# Mutating a minibinder against a Defence against restriction A C-terminal domain-containing protein

The target is a Defence against restriction A C-terminal domain-containing protein from Eubacteriales.

Target sequence: MVKYYSTQRPVSPGTFSREGAGRIVNFDNKQFCEEIGRDAWGYIEHEEPLSAAQMEAYELTMGGMKKFWCVTTSVNDRGRVAANITNVIEAVCQPENSSTSTSRRDIYNDWFPSQEEAEKFVEEARQA

Starting binder: SKAERAEKAAKKALKQLQSLGVRGVPKFYVVVGDDDDDDDDELYVLTIDTNTGEIFIALVPDDD

All structures and outcomes here are computed rather than measured, and real binding may differ.

## A13R/Y29L/D64N

What does A13R/Y29L/D64N do to the starting binder? Computed binding goes down sharply. Strand 1 residue Y29 only grazes target I107 and N109, and A13 and D64 have no steady partner, yet the mutant cannot be placed reliably. These contacts do not explain the loss, and the starting design stays.

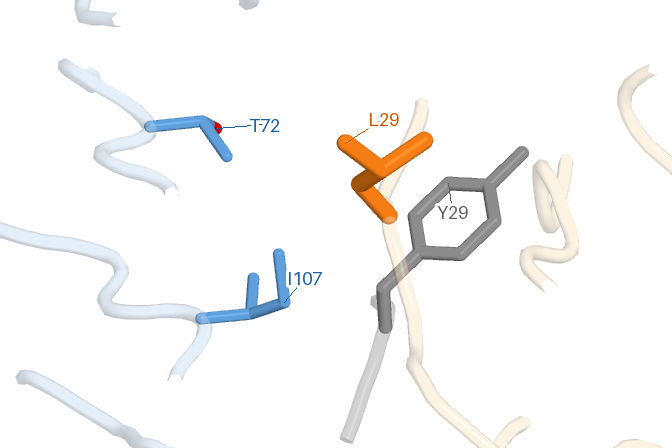
Y29L near target T72 and I107, with the old side chain gray, the new one orange and target residues blue. Each close-up shows one of several predicted models, with close polar atoms joined by dashes; the text counts only contacts that most of the models share.

## A13R/D64N

How does A13R/D64N fare with the tyrosine left alone? It too is expected to be a much weaker binder, again without a dependable pose, so that loss does not require Y29L. A bulky, charged arginine may disturb helix 1, but the two mutations are not separated, and neither is kept.

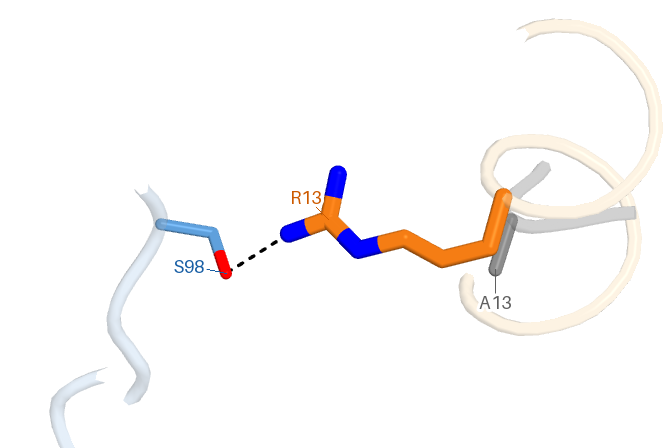
A13R near target S98.

## L20V/D38N/N51D

What comes of L20V/D38N/N51D, in helix 1 and two loops? The set is computed to be strongly unfavorable and is dropped. The shorter V20 keeps a backbone hydrogen bond to target V92 but rests against C93 instead of V92 and P95. Binder N38 loses aspartate's charge, its contact with target T102 and a hydrogen bond to the S103 backbone, which may be the cost. Binder D51 has no steady partner.

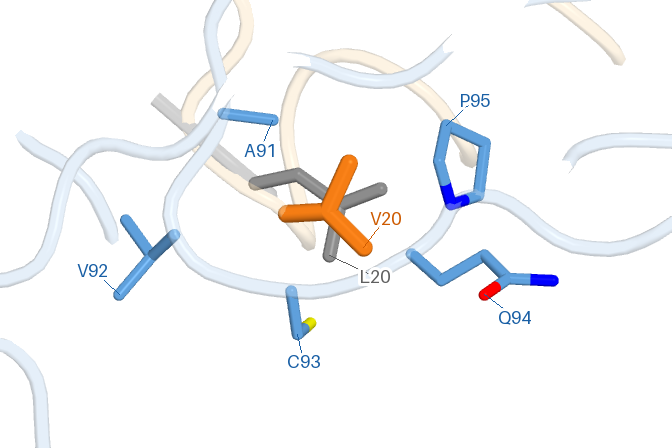
L20V beside target A91 through P95.

## L17V/L20A/K27H/G33I

Where does L17V/L20A/K27H/G33I take the design? Computed binding goes down, and the starting design remains. The binder sits differently, with none of the mutated residues holding the target. Position 20 lets go of target V92 and P95, and position 27 in strand 1 loses its backbone hydrogen bond to target N87. Shortening both leucines may leave helix 1 too little hydrophobic surface.

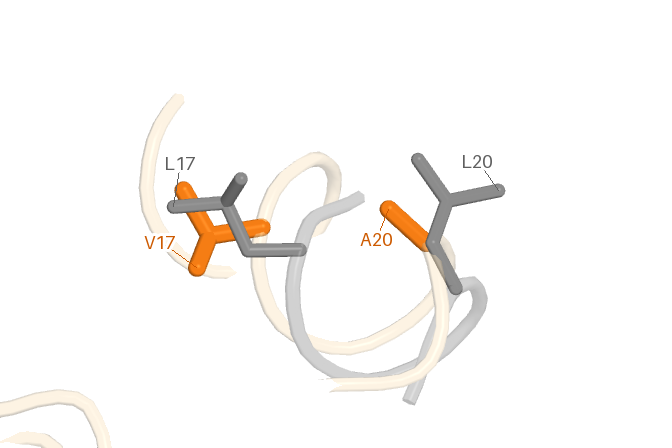
L20A and L17V, with the old binder laid onto the new pose and no target residue close enough to draw.

## L20V/Y29L/D63P

What happens when two familiar mutations join a proline in L20V/Y29L/D63P? This is expected to be a stronger binder and becomes the best design so far. Binder L29 settles against target I107, a hydrophobic pairing the tyrosine hardly makes. Binder V20 keeps its backbone bond to target V92 and meets C93 and P95, while its helix neighbors Q16 and L17 reach target E96 and P95. In the tail, P63 only brushes target R105. Closer packing may explain the gain, though no single mutation can be credited.

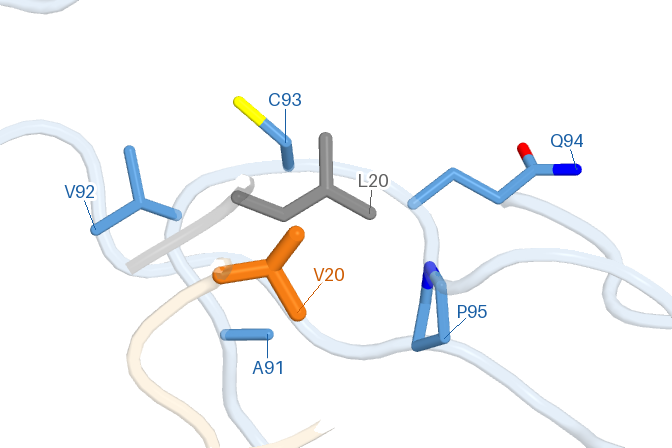
L20V with target A91, V92, C93, Q94 and P95.

## L17M/D62T/P63K/D64R

How does the binder respond to L17M/D62T/P63K/D64R, mostly in its tail? Computed binding falls steeply, and with no reliable pose the set is discarded. Beforehand, binder L17 lies against target P95, and binder D62 forms salt bridges with target R104 and R105. Turning the acidic tail positive plausibly replaces attraction to those arginines with repulsion.

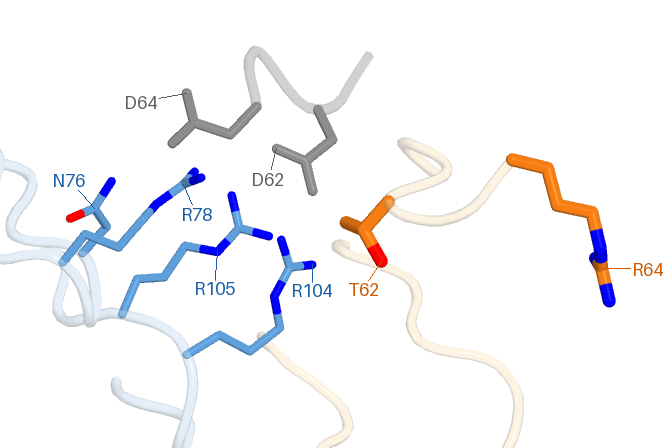
D62T and D64R laid onto the earlier pose, near target N76, R78, R104 and R105.

## V22A/D41Y

Is V22A/D41Y, which shrinks a loop residue and puts a ring on strand 2, a gain or a loss? It is computed to be favorable, and both mutations carry forward. Binder Y41 gives up salt bridges to target R104 and R105, but lies against T102 and both arginines and hydrogen-bonds to R105. Arginine offers a broad surface as well as a charge, which may suit an aromatic ring. Binder A22 eases away from target I89 as binder P26 moves against N87 and I89, so either mutation could contribute.

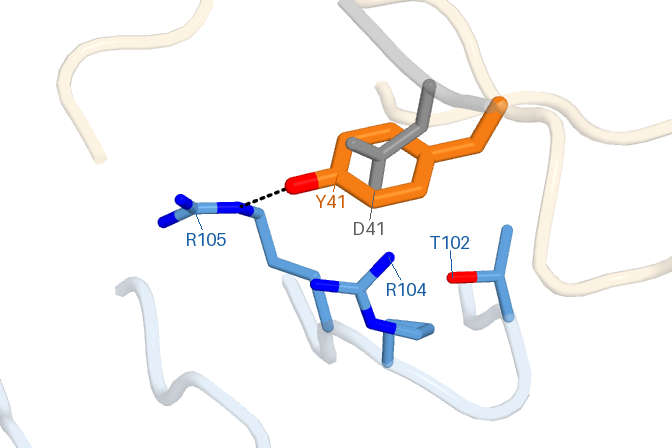
D41Y beside target T102, R104 and R105.

## K27D/D64N

What follows from the charge changes in K27D/D64N? The result is expected to be a weaker binder and is set aside. Binder D27 preserves the backbone bond to target N87. In the best design so far, D64 hydrogen-bonds to target N76 and forms a salt bridge with R105, whereas neutral N64 here only skims R80 and R105. Binder Q16 also loses its bond to the target E96 backbone. These losses may matter, but either mutation could be responsible.

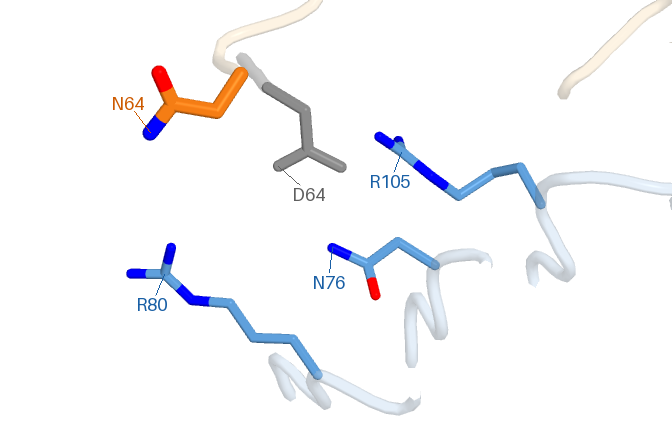
D64N near target N76, R80 and R105.

## A9M/F28L/L43I/D64N

What about A9M/F28L/L43I/D64N, spread over helix, strands and tail? Computed binding goes up, making this the best design so far. Binder M9 reaches target T100, L28 meets target N109 where phenylalanine met W111, and I43 closes up against target R105 and I107. Binder L29 adds contact with target T72 and a backbone bond to N109.

This time binder N64 hydrogen-bonds to target S74, R105 and the R80 backbone, nestling against N76 and A82. An amide can both donate and accept hydrogen bonds, which may suit this polar site. Since D64N also appears in losing steps, its fit seems to depend on the accompanying mutations.

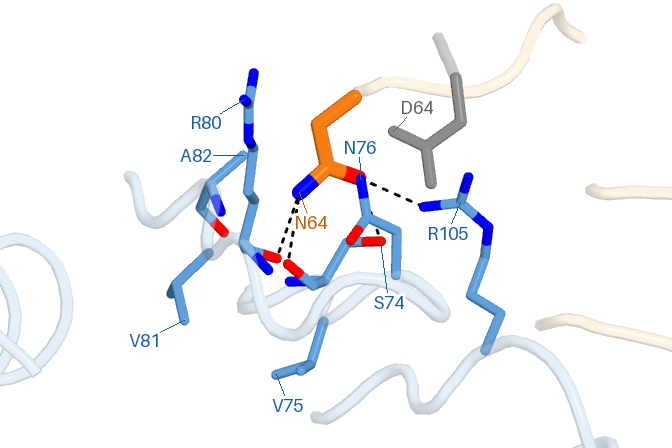
D64N among target S74, N76, R80, A82 and R105, with the old binder laid onto the new pose.

## A22W/L28N/V31W/D38Y

What do the rings and amide of A22W/L28N/V31W/D38Y bring? They are computed to be highly unfavorable and are not kept. No trustworthy pose emerges. Binder V31 normally fits against target T100, S101, T102 and I107 while its backbone bonds to T100. Tryptophan may be too large there, though the other mutations cloud the cause.

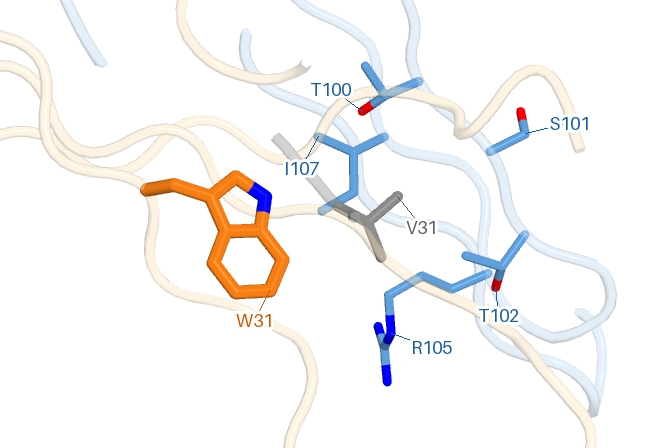
V31W laid onto the earlier pose, near target T100, S101, T102, R105 and I107.

## L17I/P26F/V30R

How does L17I/P26F/V30R, in helix 1, a loop and strand 1, compare? A far weaker binder is expected, with uncertain placement, so the set is dropped. Each replaced residue has a packing partner: L17 has target P95, P26 has target N87 and I89, and V30 has target T100. New shapes and an added charge could spoil these fits.

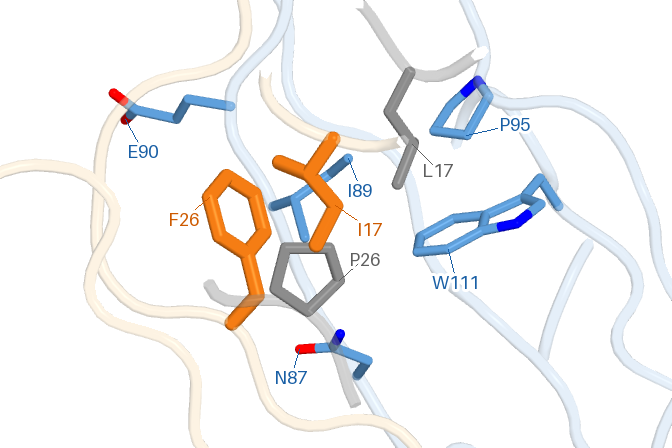
P26F and L17I near target N87, I89, E90, P95 and W111.

## Q16N/K27Y/L28T/N64Q

Does Q16N/K27Y/L28T/N64Q, which resizes two amides and alters strand 1, make a difference? Computed binding goes down a long way, and nothing carries forward. The pose is unresolved, so only the old contacts offer clues. Binder Q16 bonds to the target E96 backbone, and binder N64 to target S74, R80 and R105. Hydrogen bonds depend on reach, so a change in length could break them.

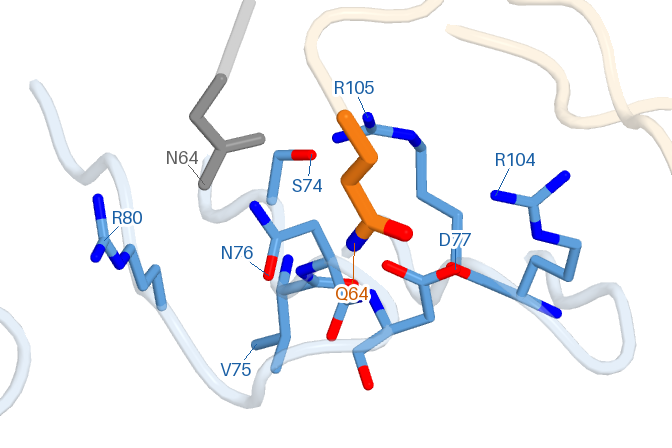
N64Q laid onto the earlier pose, near target S74, N76, R80 and R105.

## Q16L/A22V/D38Y

What is the effect of the more hydrophobic Q16L/A22V/D38Y? It is computed to be very unfavorable, has no clear pose and is rejected. Leucine cannot make glutamine's side-chain bond to target E96, and tyrosine may crowd the binder loop beside target S103. Valine at 22 merely restores the starting residue, though its share is unknown.

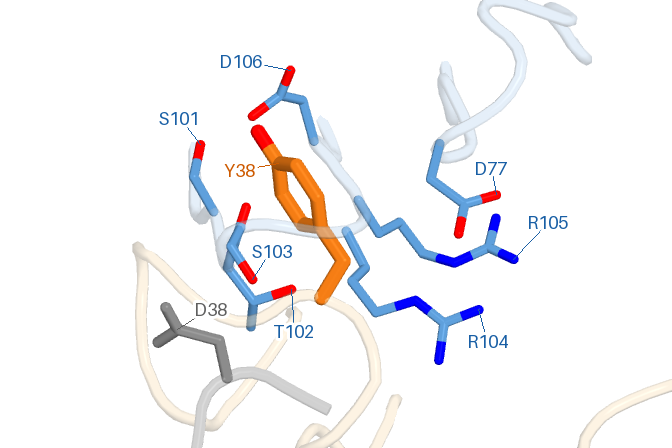
D38Y laid onto the earlier pose, near target D77 and S101 through D106.

## G21N/L28R/D38F

Which way does G21N/L28R/D38F move the design? Computed binding drops heavily, and the best design so far stands. The mutant has no convincing placement. Binder G21 lies close to target M62, M65 and E90 through V92, perhaps leaving little room for a side chain. The other mutations put a charge where the binder meets target N109 and a ring beside target S103.

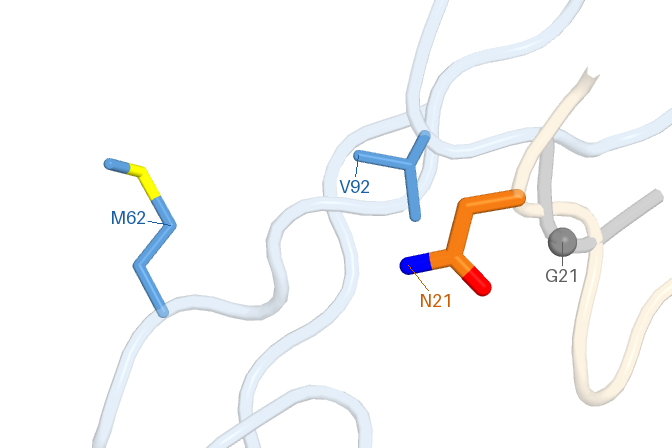
G21N near target M62 and V92.

## L28S/V31L/P63W/N64I

How do strand 1 and the tail take L28S/V31L/P63W/N64I? The mutant is expected to be a much weaker binder and is left behind. Its pose is uncertain, but isoleucine cannot supply the side-chain hydrogen bonds of binder N64. Serine also offers less surface to target N109, and the larger residues at binder positions 31 and 63 may fit poorly.

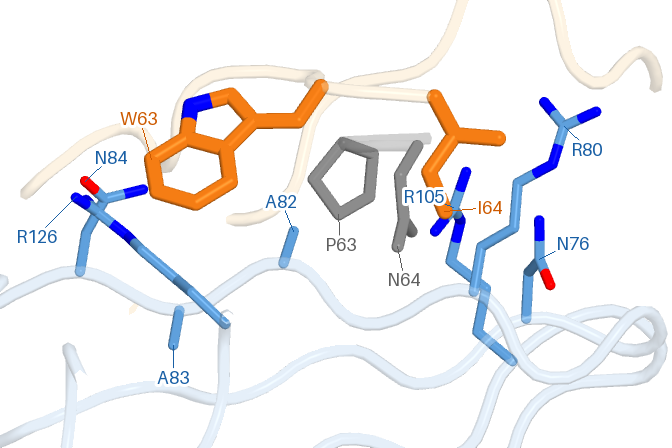
N64I and P63W near target N76, R80, A82, N84 and R105.

## Q16S/V45T

What do two hydroxyl groups, from Q16S/V45T, change? Computed binding stays about the same, and the pair is not adopted. Binder S16 hydrogen-bonds to target E96, perhaps offsetting the loss of glutamine's contacts with P95 and E96. Position 45 in strand 2 has no steady target partner either way.

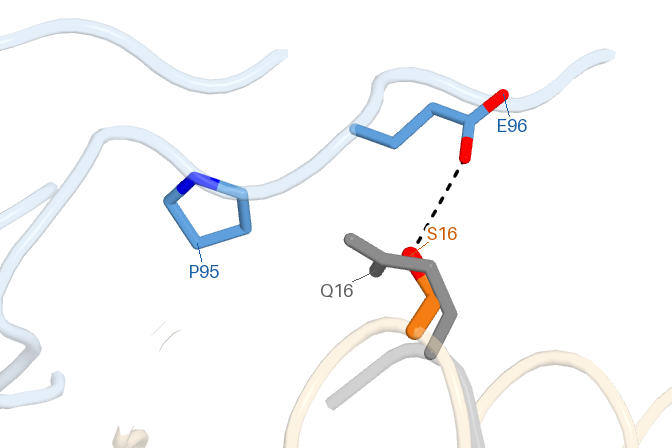
Q16S beside target P95 and E96.

## L28A/D62N/N64S

What results from L28A/D62N/N64S, in strand 1 and the tail? It is computed to be strongly unfavorable and is discarded, with no dependable pose. Binder N62 cannot keep the salt bridge to target R105, S64 may be too short for asparagine's hydrogen bonds, and A28 offers little to target N109. Any of these could contribute.

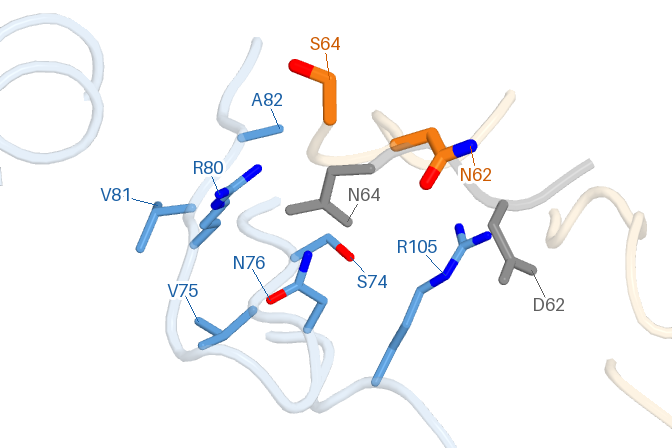
N64S and D62N near target S74, N76, R80, A82 and R105.

## A9M/L20V/V22A/F28L/Y29L/D41Y/L43I/D63P/D64N

The best design overall combines the three retained steps and is expected to be a far stronger binder than the start.

Final binder: SKAERAEKMAKKALKQLQSVGARGVPKLLVVVGDDDDDDDYEIYVLTIDTNTGEIFIALVPDPN

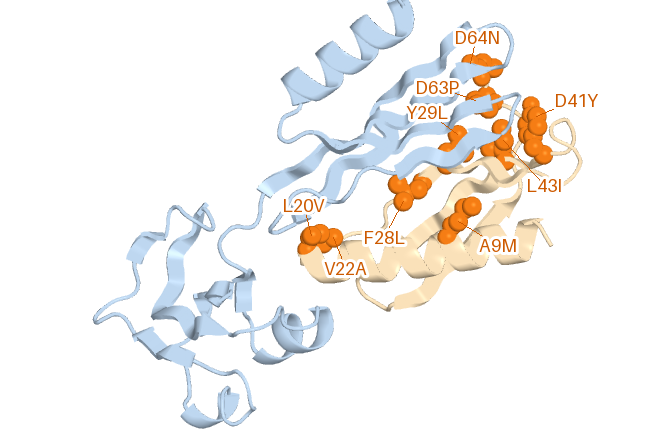
The final complex, with the target pale blue, the binder pale orange and side chains that differ from the start as orange spheres.

The predictions favor a binder whose strand 1 makes backbone hydrogen bonds to target N87, N109 and T100, with moderately sized hydrophobic side chains at L28, L29, V30 and V31. These and binder I43 cover the target surface around T100, I107 and N109. In helix 1, M9 reaches target T100, hydrophobic L17 and V20 meet target P95, and glutamine or serine at 16 hydrogen-bonds to target E96. Binder P26 covers target N87 and I89.

Around target R104 and R105, the favored design mixes an aromatic ring at binder position 41 with acids at 39 and 62, while N64 offers an amide to the polar site at target S74 and R80.

The predictions disfavor sets that make the tail positive, put rings at binder position 38, enlarge V31, or leave position 28 small, polar or charged. Each of those mutations comes with others, so these are cautions drawn from combinations rather than rules for single residues.